The target is a CBS domain-containing protein from an unclassified member of the Planctomycetaceae.

Target sequence: MTIEINLQSDKVENALADNAVVGIPSATLKEVLSLMKDQAVGSVLICLDRKLVGIFTERDALKAMVENVDLAVPISDLMTTDVLTITEGAPLANAIRLMTKGKCRRLPIVNTEGLLVGIVKVSGIIDYFIEHFPEKVFNLPPQPNVVMPEREGA

Starting minibinder sequence: HLSKEELEELIEELKEAIKNTKEQGKEIAALIKKELKKYAKNSEKYKIILSFLKLVRRYFADEIKRIRKELERVKKELEELEQ

This is the structural model for those sequences.
Amino acid sequence: MTIEINLQSDKVENALADNAVVGIPSATLKEVLSLMKDQAVGSVLICLDRKLVGIFTERDALKAMVENVDLAVPISDLMTTDVLTITEGAPLANAIRLMTKGKCRRLPIVNTEGLLVGIVKVSGIIDYFIEHFPEKVFNLPPQPNVVMPEREGA
Amino acid sequence: HLSKEELEELIEELKEAIKNTKEQGKEIAALIKKELKKYAKNSEKYKIILSFLKLVRRYFADEIKRIRKELERVKKELEELEQ
Repeated sequence: MTIEINLQSDKVENALADNAVVGIPSATLKEVLSLMKDQAVGSVLICLDRKLVGIFTERDALKAMVENVDLAVPISDLMTTDVLTITEGAPLANAIRLMTKGKCRRLPIVNTEGLLVGIVKVSGIIDYFIEHFPEKVFNLPPQPNVVMPEREGA
Repeated sequence: HLSKEELEELIEELKEAIKNTKEQGKEIAALIKKELKKYAKNSEKYKIILSFLKLVRRYFADEIKRIRKELERVKKELEELEQ
């Protein structure tokens, strides 16, 4: 049985992932770097009253270190404000195009007011695709999950 | 600290994870390629599904690379323990 997937009409919410790691604009560079390390993420979304106002990435972190930026400066001075996003209700096809062109694996989802409502990930789109092939889903392993034993902290 | 035996077991688990990740990626890519063949190459649906195929291939390649990096790290740890 073939189940039709319509990437032009299916919405980004169909591939919604867990909450993004979020910081506030007044957080210091030190606090955001600690958050990135503690959550093992390559970027932190910066929100003010749920409104997405920026992103701080590993590239931004490297730049700050090369420039010897004071760890106490607020992240709002360092963050990228032109954030690649996708609108709530947008087709999955739009997310695929943006991820492919932008070479990214996740996109913040914002509503019309600019409020962060979630993220869409490549893995979420893959999971959505797999769910529409029920016979295959039962036989496919879950998303690759490598058990990484703790080294120094164990 | 992991023992020699625990490190050797982890190495085998990581090798198996690489194998399974490759197989999963190939299976999913094959399903997408079958779907792609349903549409004319100049159609909007073809272009979207092709973009999705590229995205999927990159995703699994990146995952395999991440697992290989961990495998090399664990191999170094075992080598250091044996010295």

All structures here are computed, and so is every verdict on whether a change strengthens, weakens or maintains binding; nothing was measured.

The first design carries the binder replacements I28L/E63K. I28, in helix 1, lies against target I126 and I130, while E63, in helix 2, forms a salt bridge with target R105. The design scores below the starting binder. L28 contacts target F129 instead, and K63 only grazes Q143, leaving binder D62 to pair with R105. Either the altered hydrophobic fit or the charge reversal could be responsible.

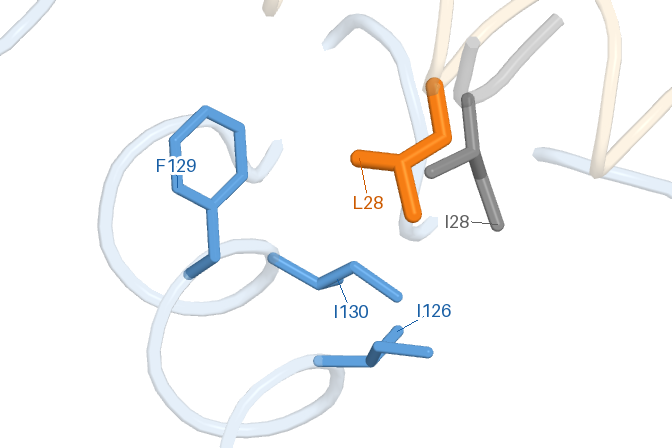
I28L beside target I126, F129 and I130, with the old side chain gray, the new one orange and target residues blue. Throughout, dashed lines are the polar contacts of just the one model drawn; some don't hold up in repeat predictions, and the text doesn't count them.

I32F/Y59T changes an aromatic contact on each helix: binder I32 rests on target F129, and Y59 spans target R105, V122, S123 and I126. The modelled interface deteriorates sharply, and the binder can no longer be placed reliably. Threonine is probably too short to cover the tyrosine's patch, although crowding by F32 may also contribute.

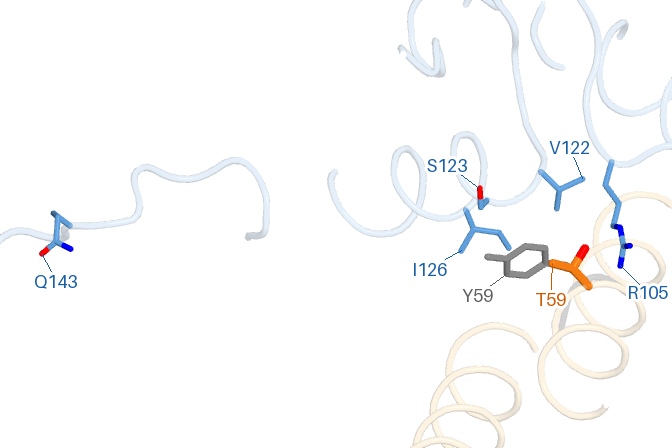
Y59T with target R105, V122, S123, I126 and Q143.

In K45Q/F52N, both replacements fall in helix 2, where K45 pairs with target E4 and F52 sits among target I96, I125, I126 and F129. This design ranks far worse, with no dependable binding geometry. A small polar amide is a poor substitute for a phenyl ring in such hydrophobic surroundings, making F52N the likelier cause.

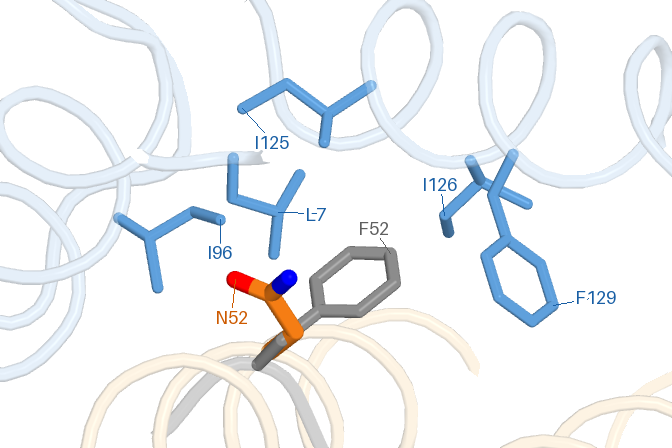
F52N, laid onto the earlier design's pose, with target L7, I96, I125, I126 and F129.

K38R/E70K alters binder K38, which brushes target T2, and E70, which lies against target M148. The calculation has no real preference between this design and the starting one, which is retained. The binder shifts, R38 skims target E4, and K70 finds no consistent partner. Both positions appear peripheral.

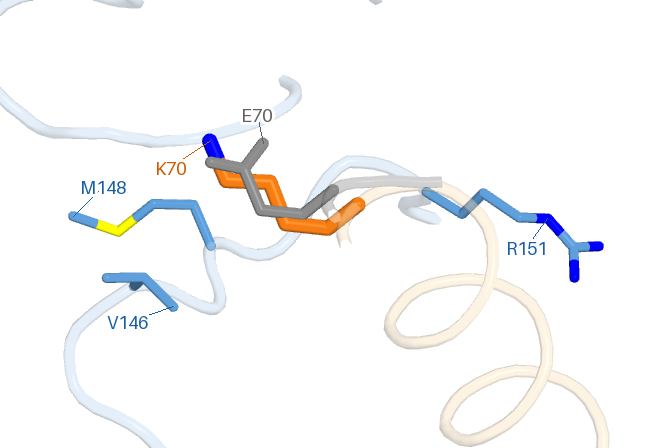
E70K near target V146, M148 and R151.

F60D/R73A replaces two helix 2 residues: F60 is in marginal contact with target I126, and R73 has no stable partner on the target. The design is strongly disfavored and yields no trustworthy pose. The original target contacts do not explain this. One possibility is that F60 supports the binder's own helical packing, which a charged aspartate would disturb.

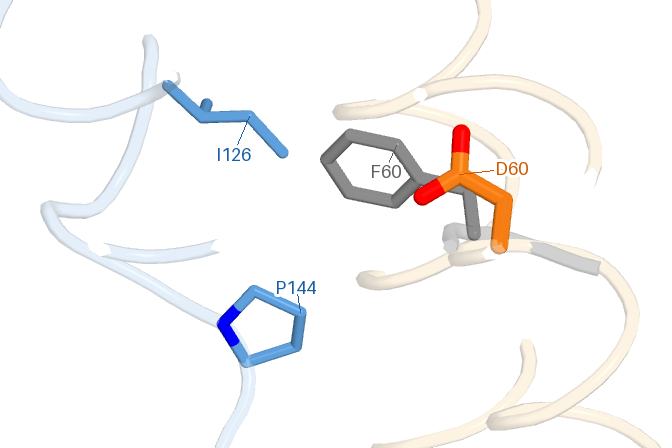
F60D near target I126 and P144.

F52D/E63K changes the binder ring lodged among target I96, I125, I126 and F129, together with the glutamate paired with target R105. It scores far below the starting binder, and its placement is uncertain. Burying a carboxylate among hydrophobic side chains should be costly. The two replacements are not separated, but the result resembles that of the design containing F52N.

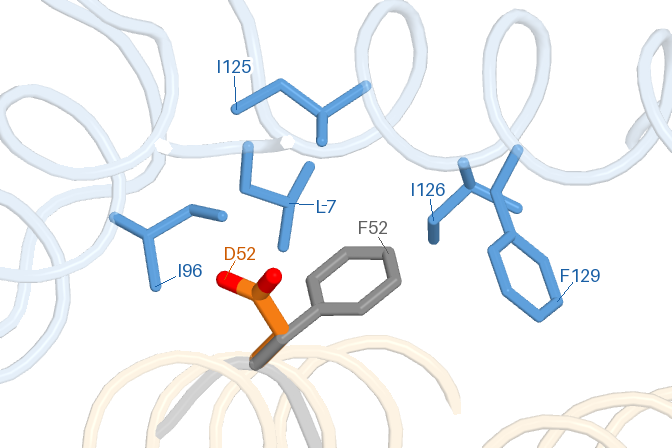
F52D, laid onto the earlier design's pose, with target L7, I96, I125, I126 and F129.

L10Y enlarges a helix 1 residue that just reaches target V147. The ranking is essentially unchanged, and the replacement is not kept. Y10 only skims target V146 and V147, while binder L31 picks up target V137. The ring seems too far out on the rim to add useful packing.

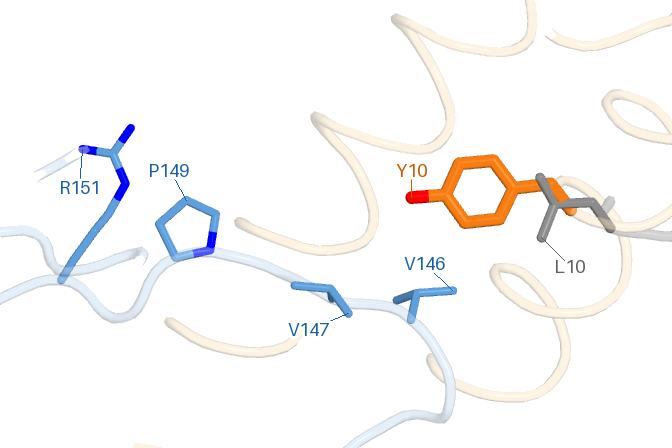
L10Y near target V146, V147, P149 and R151.

K45N puts a short, neutral side chain in place of the binder lysine paired with target E4. The modelled interface improves, and this becomes the best design so far. N45 lightly touches target Q8, and the binder shifts so that its L14 meets target P144. The salt bridge is evidently dispensable, and the gain may owe more to the repositioning than to asparagine's own contact.

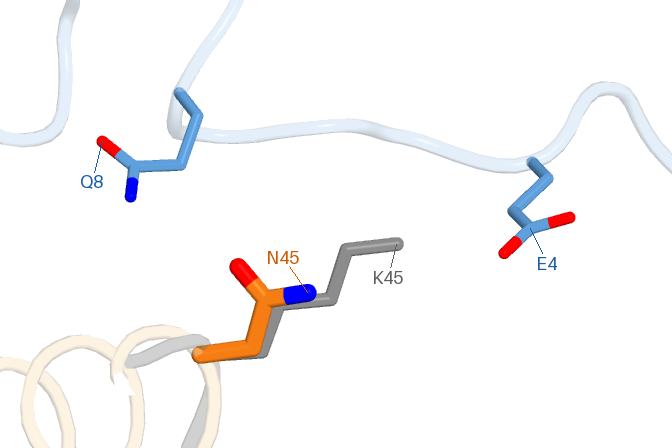
K45N with target E4 and Q8.

On this new background, Y59E exchanges the binder ring covering target R105, V122, S123 and I126 for an acid. The design ranks worse than the best design so far. E59 forms a salt bridge with R105 and still touches V122, but loses S123 and I126. The pose shifts, adding hydrogen bonds from binder N45 and R58, while binder E63 loses R105 and L14 loses P144. Charge pairing apparently cannot make up for the ring's broad coverage.

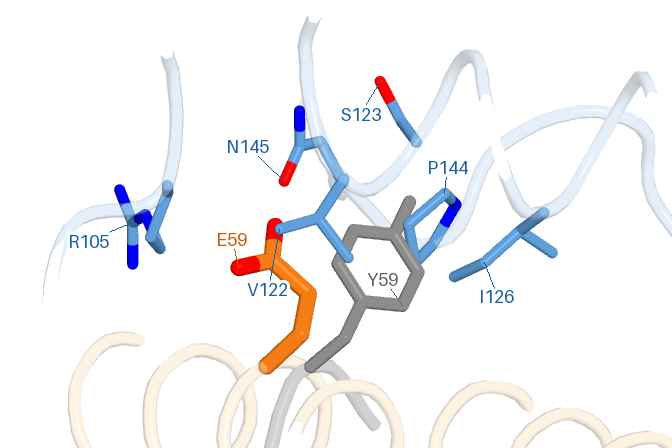
Y59E with target R105, V122, S123, I126, P144 and N145.

D62W introduces a large aromatic group where binder D62 only just meets target R105. It scores level with the best design so far and is set aside. W62 does lie against the arginine, but the binder moves and its L14 leaves target P144, so the gain and loss may cancel.

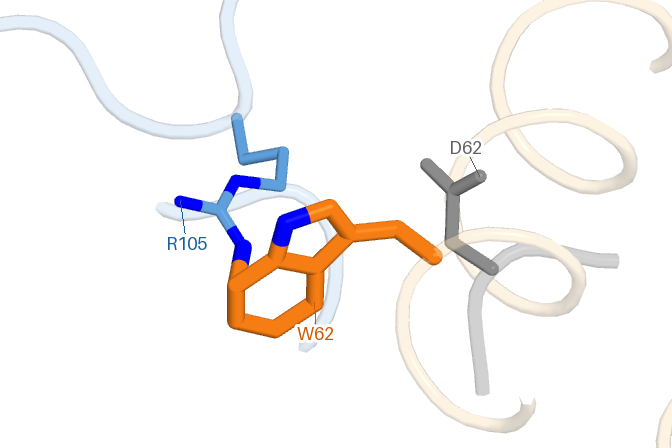
D62W beside target R105.

Q24R/L31M acts on helix 1. In the best design so far, Q24 contacts target L140 and P141, and L31 contacts target F129, F133 and F138. The calculation favors the pair, and both replacements are carried forward. R24 hydrogen-bonds to the backbone of target P141 and lies along P141 and Q143, while M31 settles against F129, I130 and F133. As the pose shifts, binder E23 and E27 gain target P141 and L140, and L14 trades P144 for V146. A long hydrogen-bond donor plausibly suits the proline-rich loop, and flexible methionine the hydrophobic patch, but neither can be credited alone.

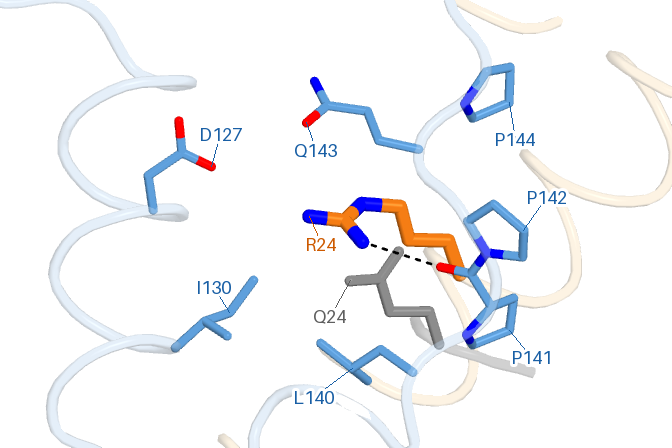
Q24R with target D127, I130 and loop residues L140 to P144.

E63D shortens the binder acid that pairs with target R105. The modelled interface neither improves nor deteriorates, so E63 stays. D63 preserves the salt bridge, although binder R66 now lies near the like-charged R105. Side-chain length seems to matter little here.

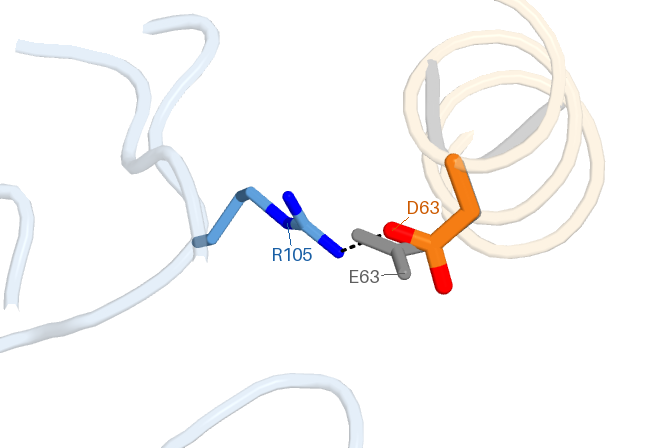
E63D beside target R105.

L2H/E63N removes the charge from that same partner of target R105 and changes binder L2, a loop residue with no lasting target contact. The design ranks about equal to the best design so far and is not adopted. H2 stays clear of the target, N63 hydrogen-bonds to R105, and binder R66 again approaches it. A neutral side chain appears sufficient at position 63.

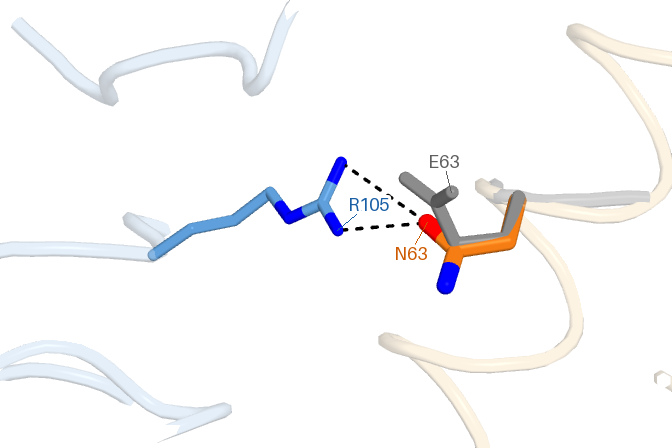
E63N beside target R105.

In N45Y/D62Q, the binder residues replaced are N45, now hydrogen-bonded to target Q8, and D62, at the fringe of target R105. The result is comparable to the best design so far, which stands. Y45 lies along target N6, L7 and Q8 and hydrogen-bonds to the L7 backbone, while Q62 remains marginal. The wider contact brings no net gain, suggesting that position 45 accepts neutral residues of quite different sizes.

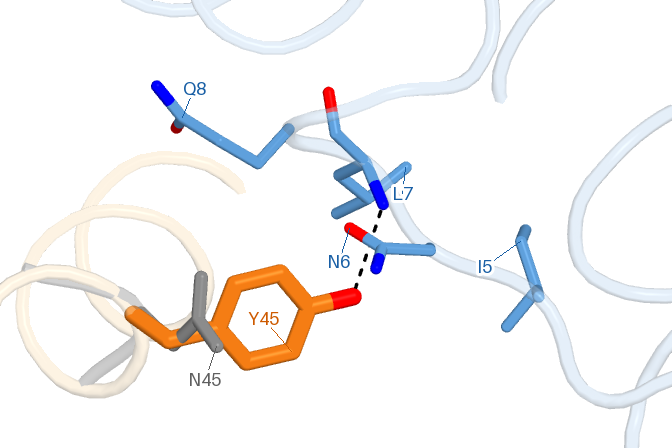
N45Y with target I5, N6, L7 and Q8.

I28L/M31Y changes neighbors on one face of helix 1: I28 touches target I126, I130 and L140, and M31 touches target F129, I130 and F133. The design scores far below the best design so far. L28 holds I130 and gains F129 but loses I126 and L140, while Y31 exchanges I130 for K136. Binder F52 gains target L7, but binder L14, I32 and K34 lose target V146, F129 and E135, respectively. The rigid tyrosine may disrupt the fit, although leucine may share the blame, since both designs containing I28L lose the contact between position 28 and I126.

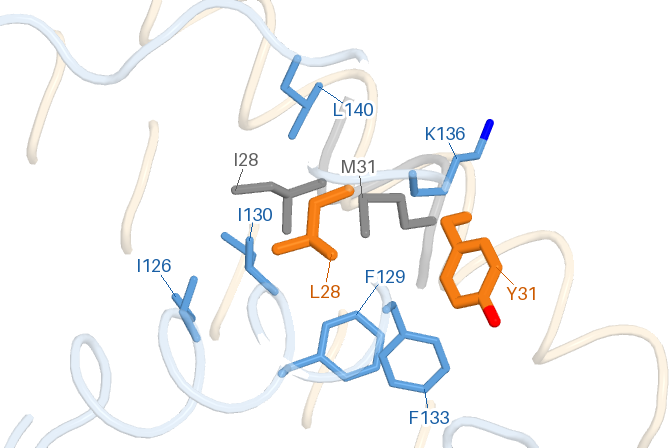
M31Y and I28L with target I126, F129, I130, F133, K136 and L140.

E63G removes altogether the binder side chain that bridges to target R105. The ranking holds steady, and the replacement is not retained. G63 has no persistent target contact, binder R66 nears R105, and binder I67 gains target P144. Together with the aspartate and asparagine designs, this suggests that the salt bridge contributes little to predicted binding.

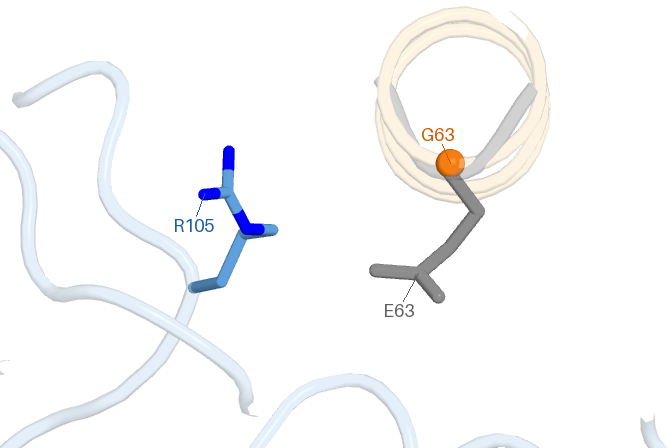
E63G near target R105.

I28V trims a methyl group from the binder residue touching target I126, I130 and L140. The calculation treats the two designs as roughly equivalent, and isoleucine is kept. V28 holds I126 and I130 but not L140, and binder L55 loses target I96. Valine shares isoleucine's β-branching, which may explain why it preserves the I126 contact where leucine does not.

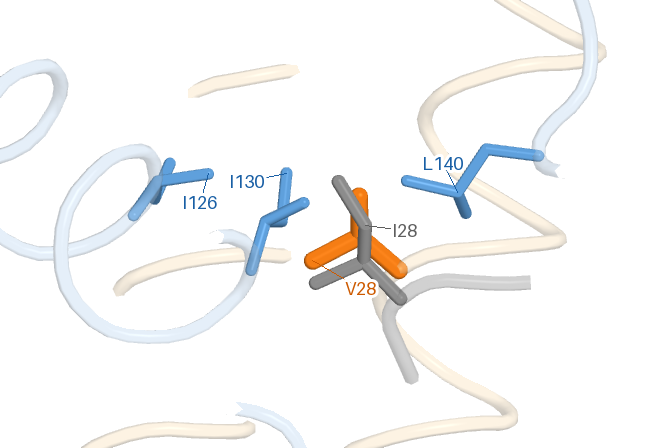
I28V with target I126, I130 and L140.

I49Y enlarges a helix 2 residue that makes only glancing contact with target L7. This design ranks better and becomes the best design so far. Y49 sits firmly against L7, with no other notable change in contacts. The longer aromatic side chain probably closes a gap, covering hydrophobic surface that isoleucine could scarcely reach.

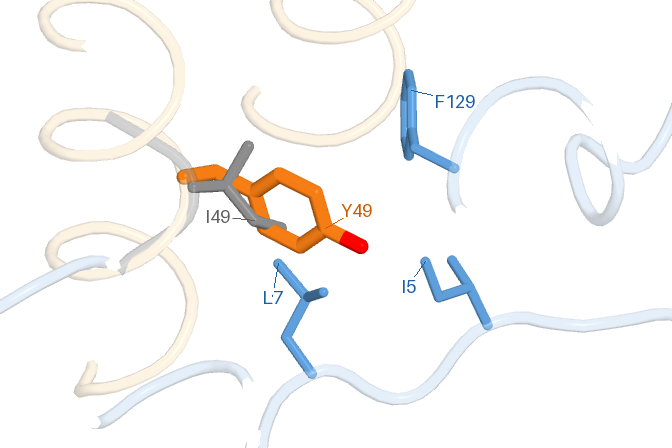
I49Y with target I5, L7 and F129.

R24L/I32E is made on the Y49 background, where binder R24 forms a salt bridge with target D127 as well as touching P141 and hydrogen-bonding to its backbone. Binder I32 rests on target F129. The modelled interface deteriorates. L24 contacts target L140, P141 and Q143 but can make neither polar interaction, and E32 places a charge beside F129. Binder N20 gains target P142, A17 loses P144, and I28 slips from I126 to F129. Either replacement could account for the decline.

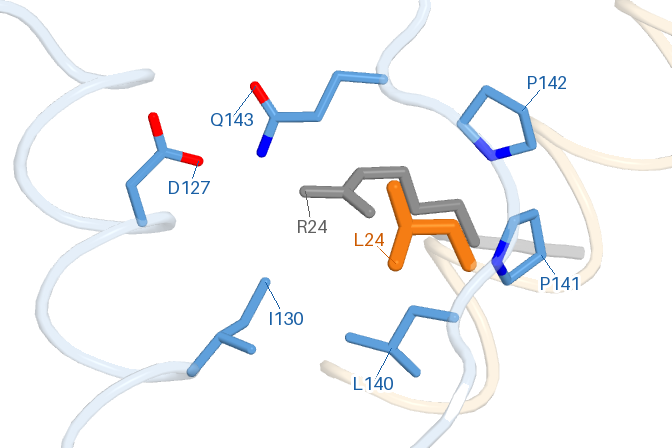
R24L with target D127, I130 and loop residues L140 to Q143.

The best design overall carries Q24R/L31M/K45N/I49Y. It ranks far above the starting binder, and its interface is predicted with confidence.

Final sequence: HLSKEELEELIEELKEAIKNTKERGKEIAAMIKKELKKYAKNSENYKIYLSFLKLVRRYFADEIKRIRKELERVKKELEELEQ

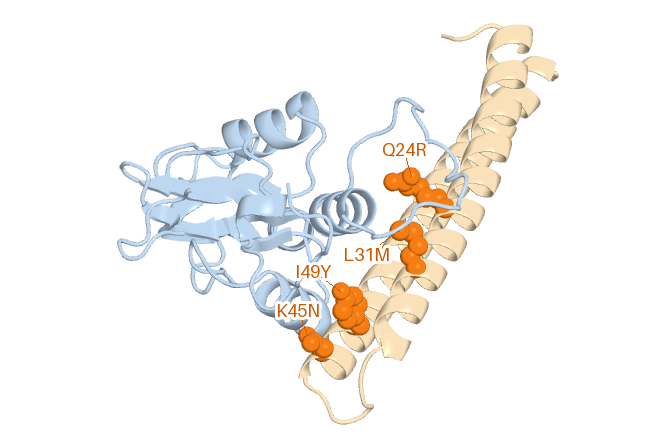
The final complex, with the target pale blue, the binder pale orange and side chains that differ from the start shown as orange spheres.

The predictions favor a binder that covers the hydrophobic surface formed by target I96, V122, I125, I126, F129 and I130. On binder helix 2, this calls for aromatic residues at 52 and 59, flanked by aliphatic I48, L55 and V56, with tyrosine at 49 reaching target L7. On helix 1, the calculation favors isoleucine or valine at 28 and hydrophobic I32 against target F129. It also favors methionine at 31 combined with arginine at 24, which engages target D127 and the P141 backbone. Neutral asparagine is preferred to lysine at 45, while positions 10, 38, 62, 63 and 70 tolerate change.

The predictions disfavor exchanging Y59 for an acid, even one that gains a salt bridge. Small polar residues at 52, threonine at 59, aspartate at 60, leucine at 24 or 28, tyrosine at 31, and phenylalanine or glutamate at 32 also look best avoided, though each appears only alongside another replacement. Overall, well-fitted hydrophobic contact counts for more in these models than charge pairing at the rim.